# Designing a minibinder against an MmcB-like protein

The target is the DNA repair protein MmcB-like protein.

Target sequence: MTTKDIEKIAYKHLWAKGRYLVFEVAAPKELVNKYHRERVDLLMYETTGIWRCYEIKNTVADFHSSAKLSFWGDYGYYILNAEIYNKVKDEIPDGIGVWLVYKPNGSKGWMECVKKPKKMKRLCSHEALIFSLMQALSREYKKYRKLIEK

Starting binder: MSEDDERRRRRARMQLLEEALEEFLEIFNYARKNGGTLTESDIAALDSLLELFDVFADDFDDRRRRRR

Predicted starting complex, target first:
């Protein structure tokens, strides 16, 4: 199961009206340091003002090699398959949630939340996050426009 | 201009950006998620919102450079 497969499943199961999921959103500039990644794998914006950050781990090695994470929102989650979760669940911080992703052969896949996160103190302003989201969407739409070209 | 007027204007600008962003997400991400093709009308709307985003990007950079 590829990262692209996981993104498709997450988009299908997490997106709804008023809860928008955007991929590879750059962290606000004030947060970029040795402890935070420059981009979060998935960012959810809820129109109620809630921000959720998601980190995808495809292998146990990937989980253990992560020197930087992007849990700078109101809630943070790992997205894992069941095999990885069974091996690392005792290593997941108490306040970080877990979505399990499943994709049996021939299926489109699904996901379920097996550990609820605790609300964190958000590390950046709502304004900075709105700006980051706007920039991410601008980049994605411009790529789409080039594909339909002319 | 008073601090209350400046705060009110900033809130209004942020609200406008949030509404534009939500409209962009409704049109662009919803169509992409359902495998649909964006109509000519959808593309025109997204192009207009992109131009608005460019205006906000310029204002945001100017304000950060001029912070007191």
């Amino acid at each position: 199961m590829t990262t692209k497969d996981i993104e498709k499943i997450a988009y299908k199961h997490l997106w709804a009206k008023g809860r928008y999921l955007v991929f590879e959103v750059a962290a606000p500039k004030e947060l970029v340091n040795k402890y935070h990644r420059e981009r979060v794998d998935l960012l959810m914006y809820e129109t109620t003002g809630i921000w959720r950050c998601y980190e995808i781990k495809n292998t146990v090695a990937d989980f253990h090699s992560s020197a930087k994470l992007s849990f700078w929102g109101d809630y943070g989650y790992y997205i894992l398959n069941a095999e990885i979760y069974n091996k690392v669940k005792d290593e997941i911080p108490d306040g970080i949630g877990v979505w399990l992703v499943y994709k049996p052969n021939g299926s489109k896949g699904w996901m379920e939340c097996v550990k609820k996160p605790k609300k964190m103190k958000r590390l950046c302003s709502h304004e900075a996050l709105i700006f980051s989201l706007m920039q991410a969407l601008s980049r994605e739409y411009k790529k789409y426009r080039k594909l339909i070209e002319k | 201009m008073s601090e209350d007027d400046e705060r009110r204007r900033r809130r209004a600008r942020m609200q406008l950006l949030e509404e534009a962003l939500e409209e962009f997400l409704e049109i662009f991400n919803y169509a992409r998620k359902n495998g649909g093709t964006l109509t000519e009308s959808d593309i025109a709307a997204l192009d207009s919102l992109l131009e608005l985003f460019d205006v906000f990007a310029d204002d945001f950079d100017d304000r950060r450079r001029r912070r007191r």

All structures and binding outcomes here are computed predictions, not measurements.

## Around target Tyr20 and Met134

The first candidate carries two binder replacements, p.Leu25Asn and p.Leu50Trp. Leu25 rests on target Tyr20 and Leu137, and Leu50 on target Ser138, Tyr141 and Lys142. This variant may well be expected to bind less tightly than the starting design, which remains the current lead. Both new residues form hydrogen bonds, but Asn25 loses Leu137, suggesting that they cannot repay lost hydrophobic packing.

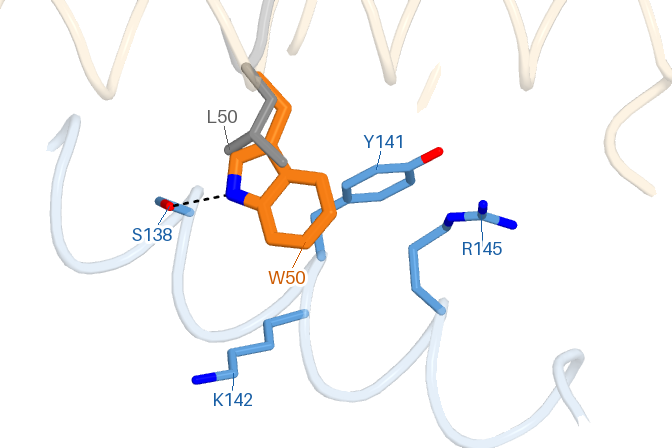
Binder p.Leu50Trp is shown with the old side chain gray, the new one orange, and target Ser138, Tyr141 and Lys142 blue. These views use one predicted model apiece and draw its polar contacts as dashes; the description keeps to bonds found in a majority of the models.

Next come p.Glu22Asp, p.Arg32Leu and p.Phe53Val. Glu22 touches target Tyr20 and Thr47, Arg32 has no steady partner, and Phe53 meets target Met134. The predicted consequence is much worse binding. No reliable complex emerges, so contacts cannot explain why.

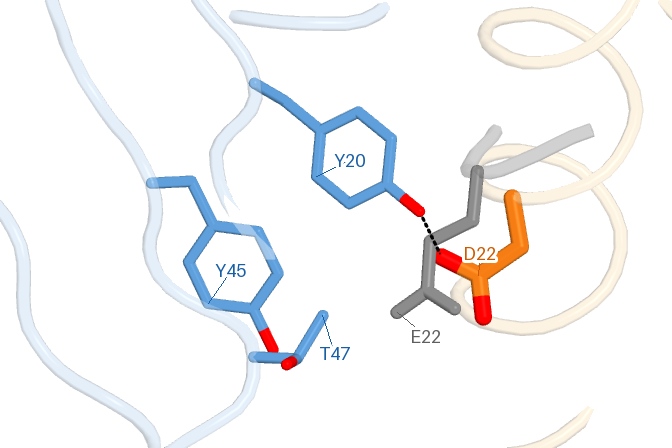
Binder p.Glu22Asp appears with target Tyr20, Tyr45 and Thr47.

Another candidate combines p.Leu21Ile, p.Glu22Val and p.Leu50Val. Leu21 contacts target Ile130 and Met134, Glu22 target Tyr20 and Thr47, and Leu50 the patch around target Tyr141. These replacements strengthen predicted binding, and the candidate becomes the current lead. Ile21 adds target Leu133, while Val22 only grazes the target and Val50 keeps just Tyr141. Isoleucine's branching may fit better, though its contribution is not isolated.

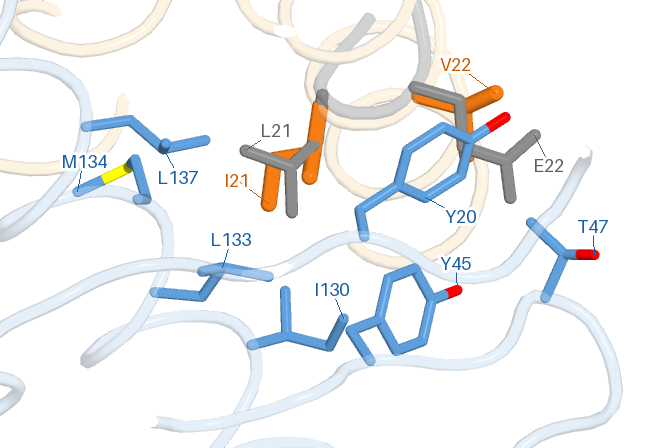
Binder p.Leu21Ile and p.Glu22Val appear with target Tyr20, Ile130, Leu133 and Met134.

## Around target Tyr141 and Trp15

Binder Leu46 and Asp47 both touch target Tyr141, and Asp47 forms a salt bridge with target Arg145. With p.Leu46Asn and p.Asp47Glu, the binder is expected to hold far less tightly than the current lead. Its placement is uncertain; a polar position 46 may suit the tyrosine ring poorly.

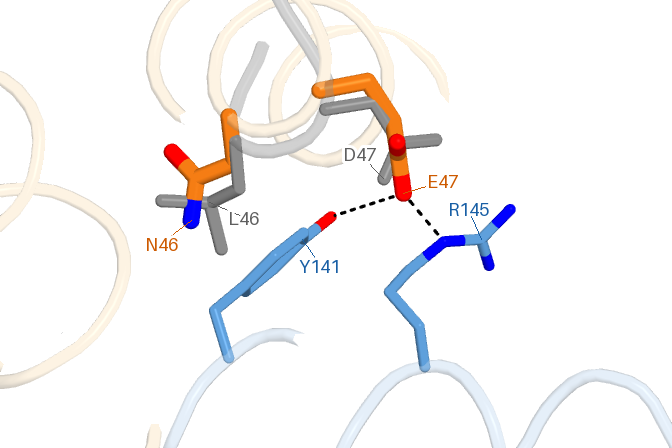
Binder p.Leu46Asn and p.Asp47Glu appear with target Tyr141 and Arg145.

The pair p.Phe24Leu and p.Asp54Ser alters a ring lying on target Leu137 and Tyr141 and an acid paired with target Lys142. Modelled binding worsens sharply. There is no dependable structure, but losing both aromatic surface and a charge pair could be costly.

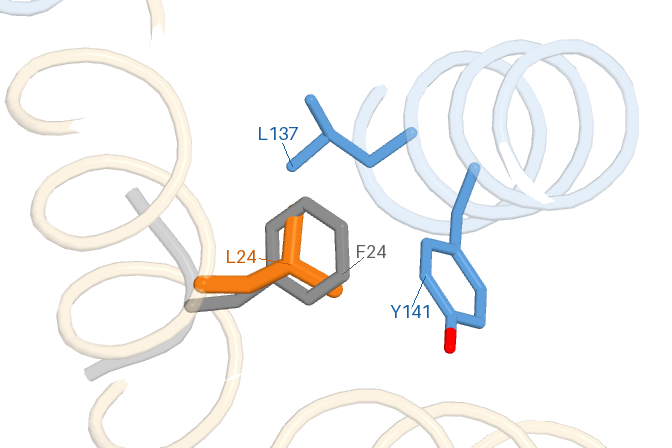
Binder p.Phe24Leu appears with target Leu137 and Tyr141.

Replacements p.Lys33Ile and p.Leu46Phe change residues touching target Trp15 and Tyr141, respectively. They weaken predicted binding. Both contacts persist and Ile33 adds target Tyr11, so the contacts leave the decline unexplained.

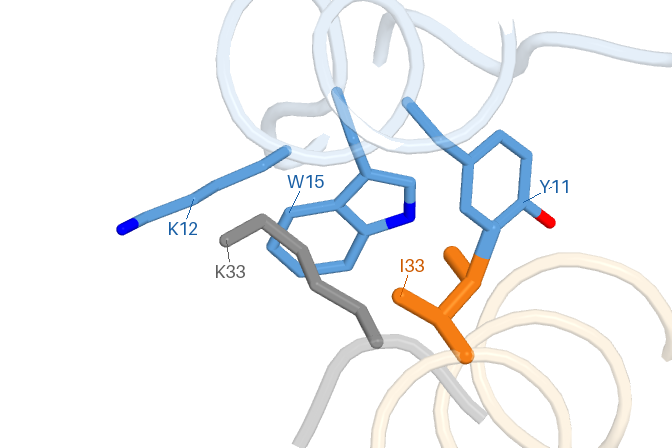
Binder p.Lys33Ile appears with target Tyr11, Lys12 and Trp15.

## From target His126 to Arg145

The next candidate carries p.Leu17Phe, p.Glu18Gln and p.Leu25Ala. Leu17 sits against target Ile130, Phe131 and Met134, Glu18 hydrogen-bonds to target His126, and Leu25 spans target Tyr20 and Leu137. This variant is predicted to bind far less tightly than the current lead. Gln18 keeps its hydrogen bond, but Phe17 has no steady contact and Ala25 loses Leu137, pointing to lost hydrophobic packing.

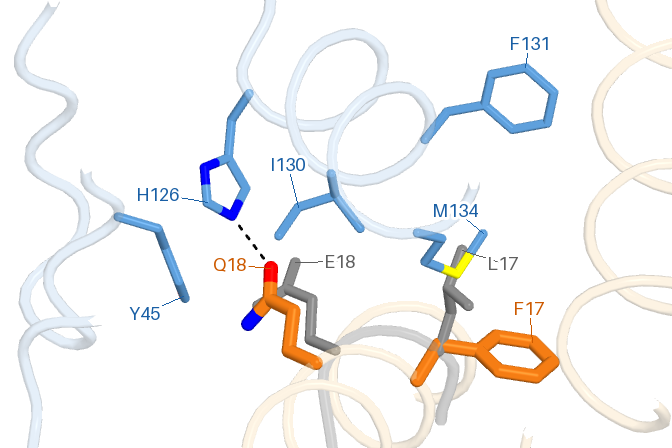
Binder p.Leu17Phe and p.Glu18Gln appear with target His126, Ile130, Phe131 and Met134.

Now consider p.Leu17Ala, p.Phe24Arg and p.Leu46Ala, whose original side chains cover the target helix between Ile130 and Tyr141. Computed binding worsens greatly. No trustworthy arrangement is found; trimming two leucines and adding a charge probably undermines the nonpolar face.

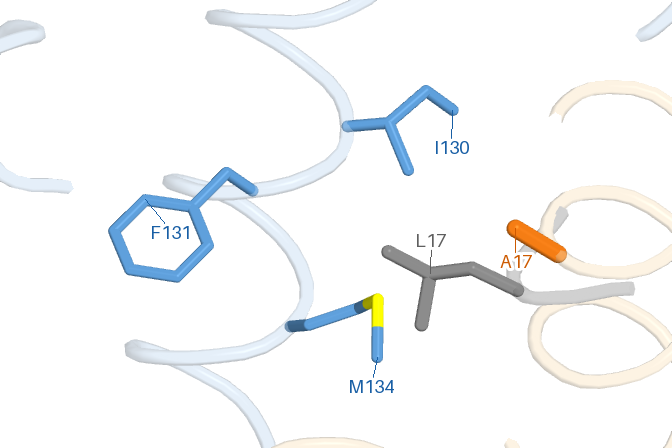
Binder p.Leu17Ala appears with target Ile130, Phe131 and Met134.

Replacements p.Lys33Trp and p.Leu46Asp revisit the contacts with target Trp15 and Tyr141. They severely weaken predicted binding. The complex is unresolved, though burying a carboxylate beside Tyr141 is a plausible penalty.

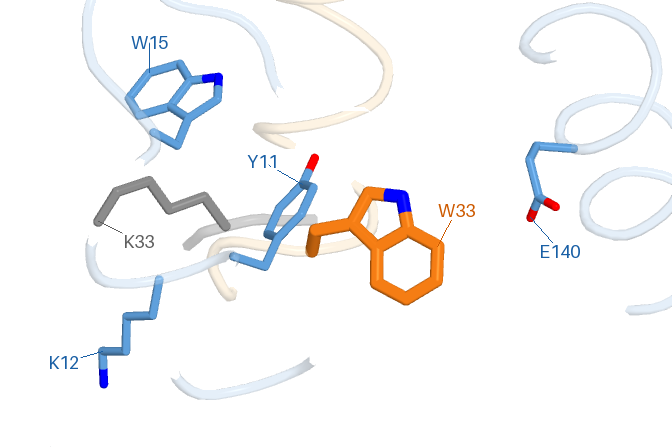
Binder p.Lys33Trp appears with target Tyr11, Lys12 and Trp15.

Another candidate joins p.Leu17Phe, p.Glu18Pro and p.Asp47Arg, at positions touching target Met134, His126 and Arg145, respectively. It is expected to bind far less tightly than the current lead. The binder cannot be placed reliably. Proline may disrupt its first helix, and Arg47 may repel Arg145.

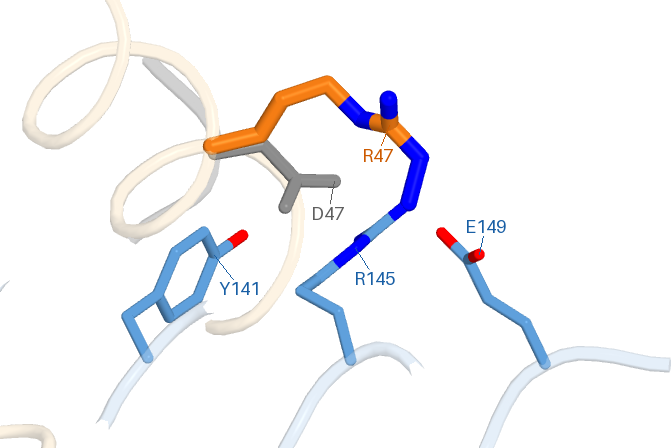
Binder p.Asp47Arg appears with target Tyr141, Arg145 and Glu149.

## The aromatic patches and their neighbors

With p.Phe24Leu and p.Lys33Arg, the contacts at stake are target Leu137 and Tyr141 for Phe24, and target Trp15 for Lys33. The predicted consequence is much worse binding. Arg33 retains Trp15, whereas Leu24 loses Tyr141. Every candidate lacking Phe24 fares badly, suggesting that its ring is needed to span both partners.

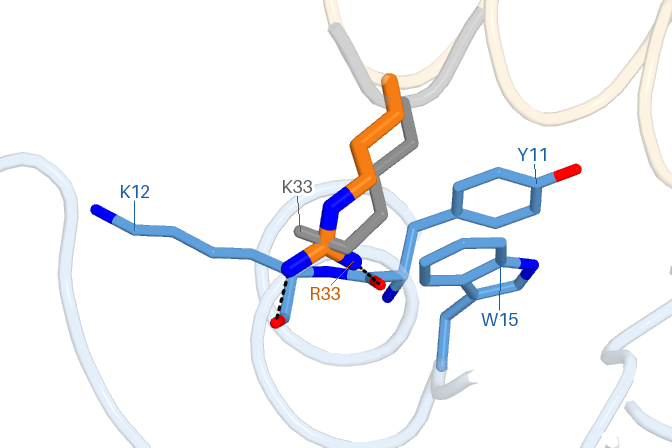
Binder p.Lys33Arg appears with target Tyr11, Lys12 and Trp15.

Replacements p.Lys33His, p.Phe53Gly and p.Phe60Leu alter residues resting on target Trp15, Met134 and Phe131, respectively. They weaken modelled binding. His33 shifts to target Tyr11 and Phe23, Leu60 keeps Phe131, and Gly53 scarcely reaches Met134. Glycine may cost both packing and helix stability.

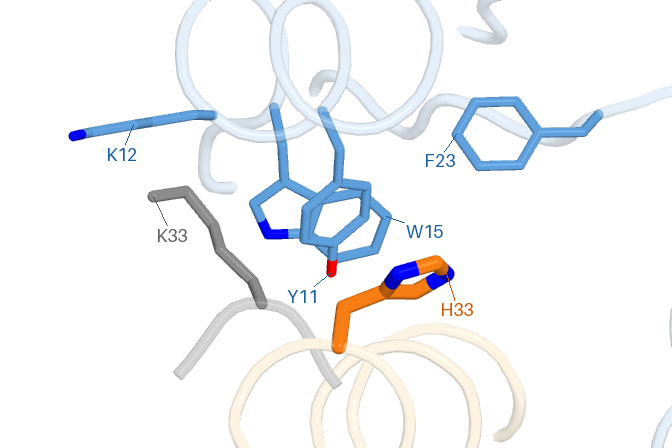
Binder p.Lys33His appears with target Tyr11, Trp15 and Phe23.

Next come p.Asn29Gly and p.Ile43Leu. Asn29 hydrogen-bonds to target Tyr11, while Ile43 touches target Arg145 and bonds through its backbone to target Tyr141. This variant is predicted to bind more tightly and becomes the current lead. Leu43 keeps those contacts and adds packing against target Tyr141 and Ile148. Gly29 makes little contact, but binder Arg32 now reaches target Tyr11 and Phe23, and binder Glu26 reaches target Lys17. Leucine's reach and the room left by glycine may both contribute.

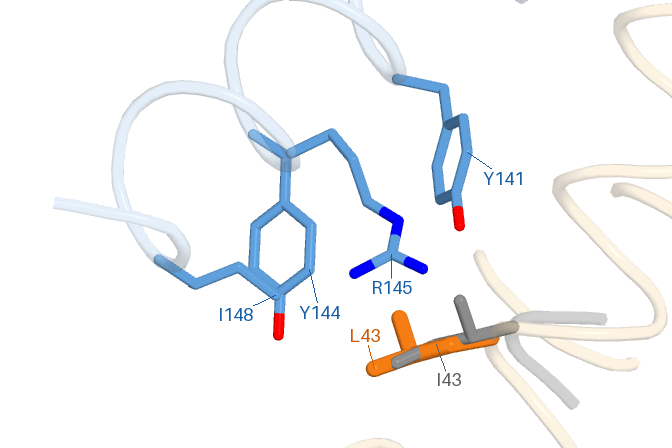
Binder p.Ile43Leu appears with target Tyr141, Arg145 and Ile148.

The pair p.Arg10Tyr and p.Phe53Gly changes a glancing contact with target Glu127 and the ring covering target Met134. Computed binding worsens. Tyr10 settles against Glu127, but Gly53 again leaves Met134 with less cover, a likely cost.

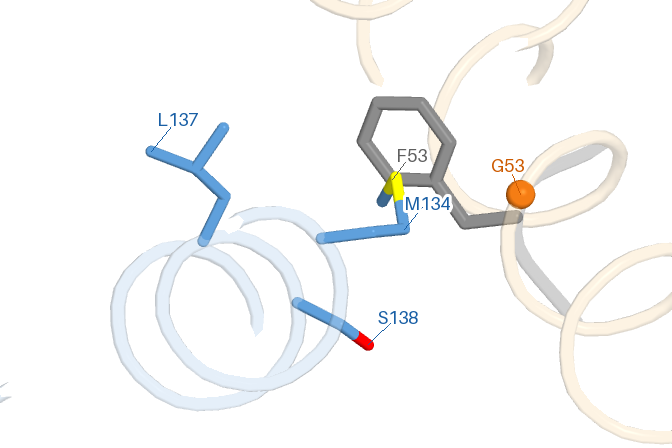
Binder p.Phe53Gly appears with target Met134, Leu137 and Ser138.

## The rim and the patch around target Ile130

Consider p.Glu26Lys, p.Leu43Ala and p.Ala57Pro. Glu26 contacts target Lys17 and Tyr20, Leu43 meets target Tyr141, Arg145 and Ile148, and Ala57 brushes target Phe131 and Met134. These replacements weaken predicted binding. Lys26 loses Lys17 and the hydrogen bond to Tyr20, and Ala43 keeps only its backbone bond. Either loss could matter, as could helix strain from Pro57.

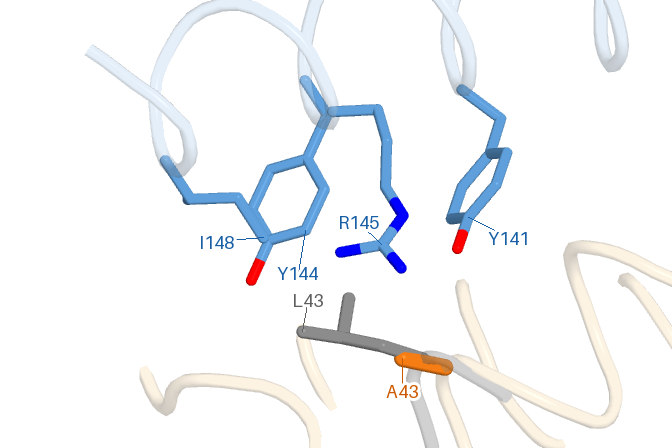
Binder p.Leu43Ala appears with target Tyr141, Arg145 and Ile148.

Another candidate pairs p.Glu18Lys with p.Val50Ile. Glu18 hydrogen-bonds to target Tyr45 and His126, and Val50 touches target Tyr141. In the model, it may well bind about as tightly as the current lead, which is retained. Lys18 keeps His126 but loses Tyr45, while Ile50 adds target Ser138. Both changes may be tolerated, or their effects may cancel.

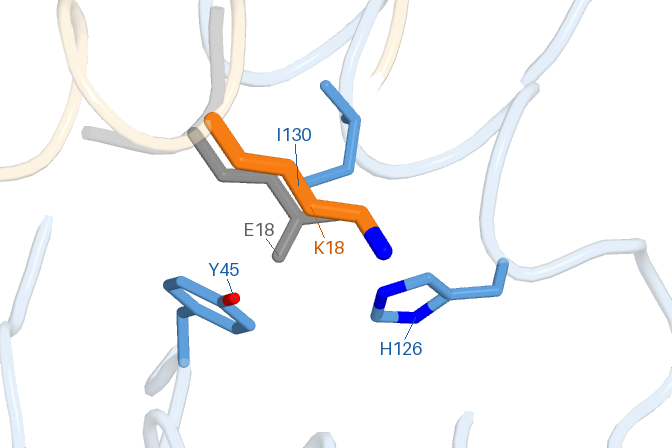
Binder p.Glu18Lys appears with target Tyr45, His126 and Ile130.

Next are p.Ile21Leu, p.Lys33Leu and p.Leu38Lys. Ile21 contacts target Ile130, Leu133, Met134 and Leu137, Lys33 hydrogen-bonds to the target backbone at Lys12 and Trp15, and Leu38 touches target Tyr144. Predicted binding worsens. Lys38 keeps Tyr144, but Leu21 loses Leu133 and Leu137, and Leu33 cannot make lysine's hydrogen bonds. Either loss may contribute.

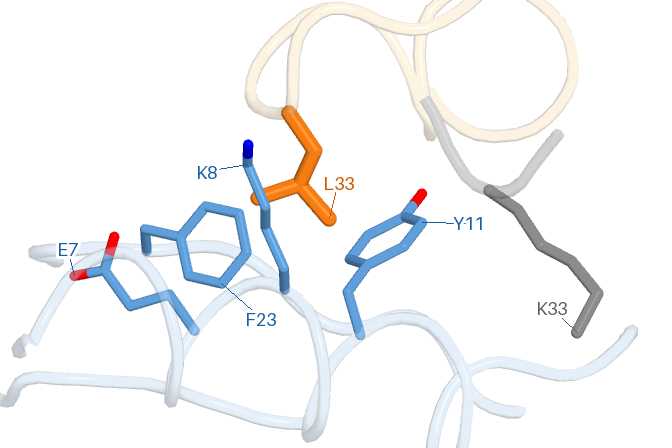
Binder p.Lys33Leu appears with target Tyr11 and Phe23, with the old binder laid onto the new pose.

## What the target wants

The best predicted design carries p.Leu21Ile, p.Glu22Val, p.Asn29Gly, p.Ile43Leu and p.Leu50Val: MSEDDERRRRRARMQLLEEAIVEFLEIFGYARKNGGTLTESDLAALDSLVELFDVFADDFDDRRRRRR

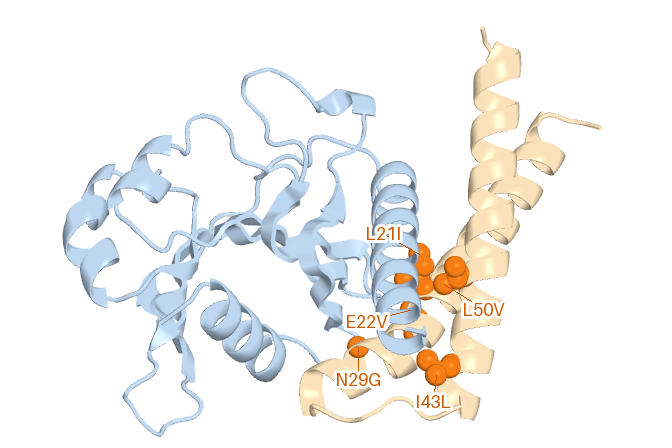
The final complex shows the target pale blue, the binder pale orange, and side chains that differ from the start as orange spheres.

The predictions favor a closely fitted hydrophobic face along the target helix from Ile130 to Ile148. On the binder, that means aliphatic Leu17, Ile21, Leu25, Leu43 and Leu46, aromatic Phe24 and Phe53, and a modest nonpolar residue at position 50. Binder Phe28 also contacts this helix but is never varied.

Around that face, the models favor binder Asp47 and Asp54 opposite target Arg145 and Lys142, binder Glu26 bonded to target Tyr20, and binder Lys33 beside target Trp15, perhaps helped by a small residue at position 29.

They disfavor shrinking Phe24 or Phe53, enlarging Leu17, putting polar residues at binder positions 24, 25 or 46, reversing the charge at 47, and placing proline in either helix. Because every candidate combines replacements, each single-position preference remains an inference.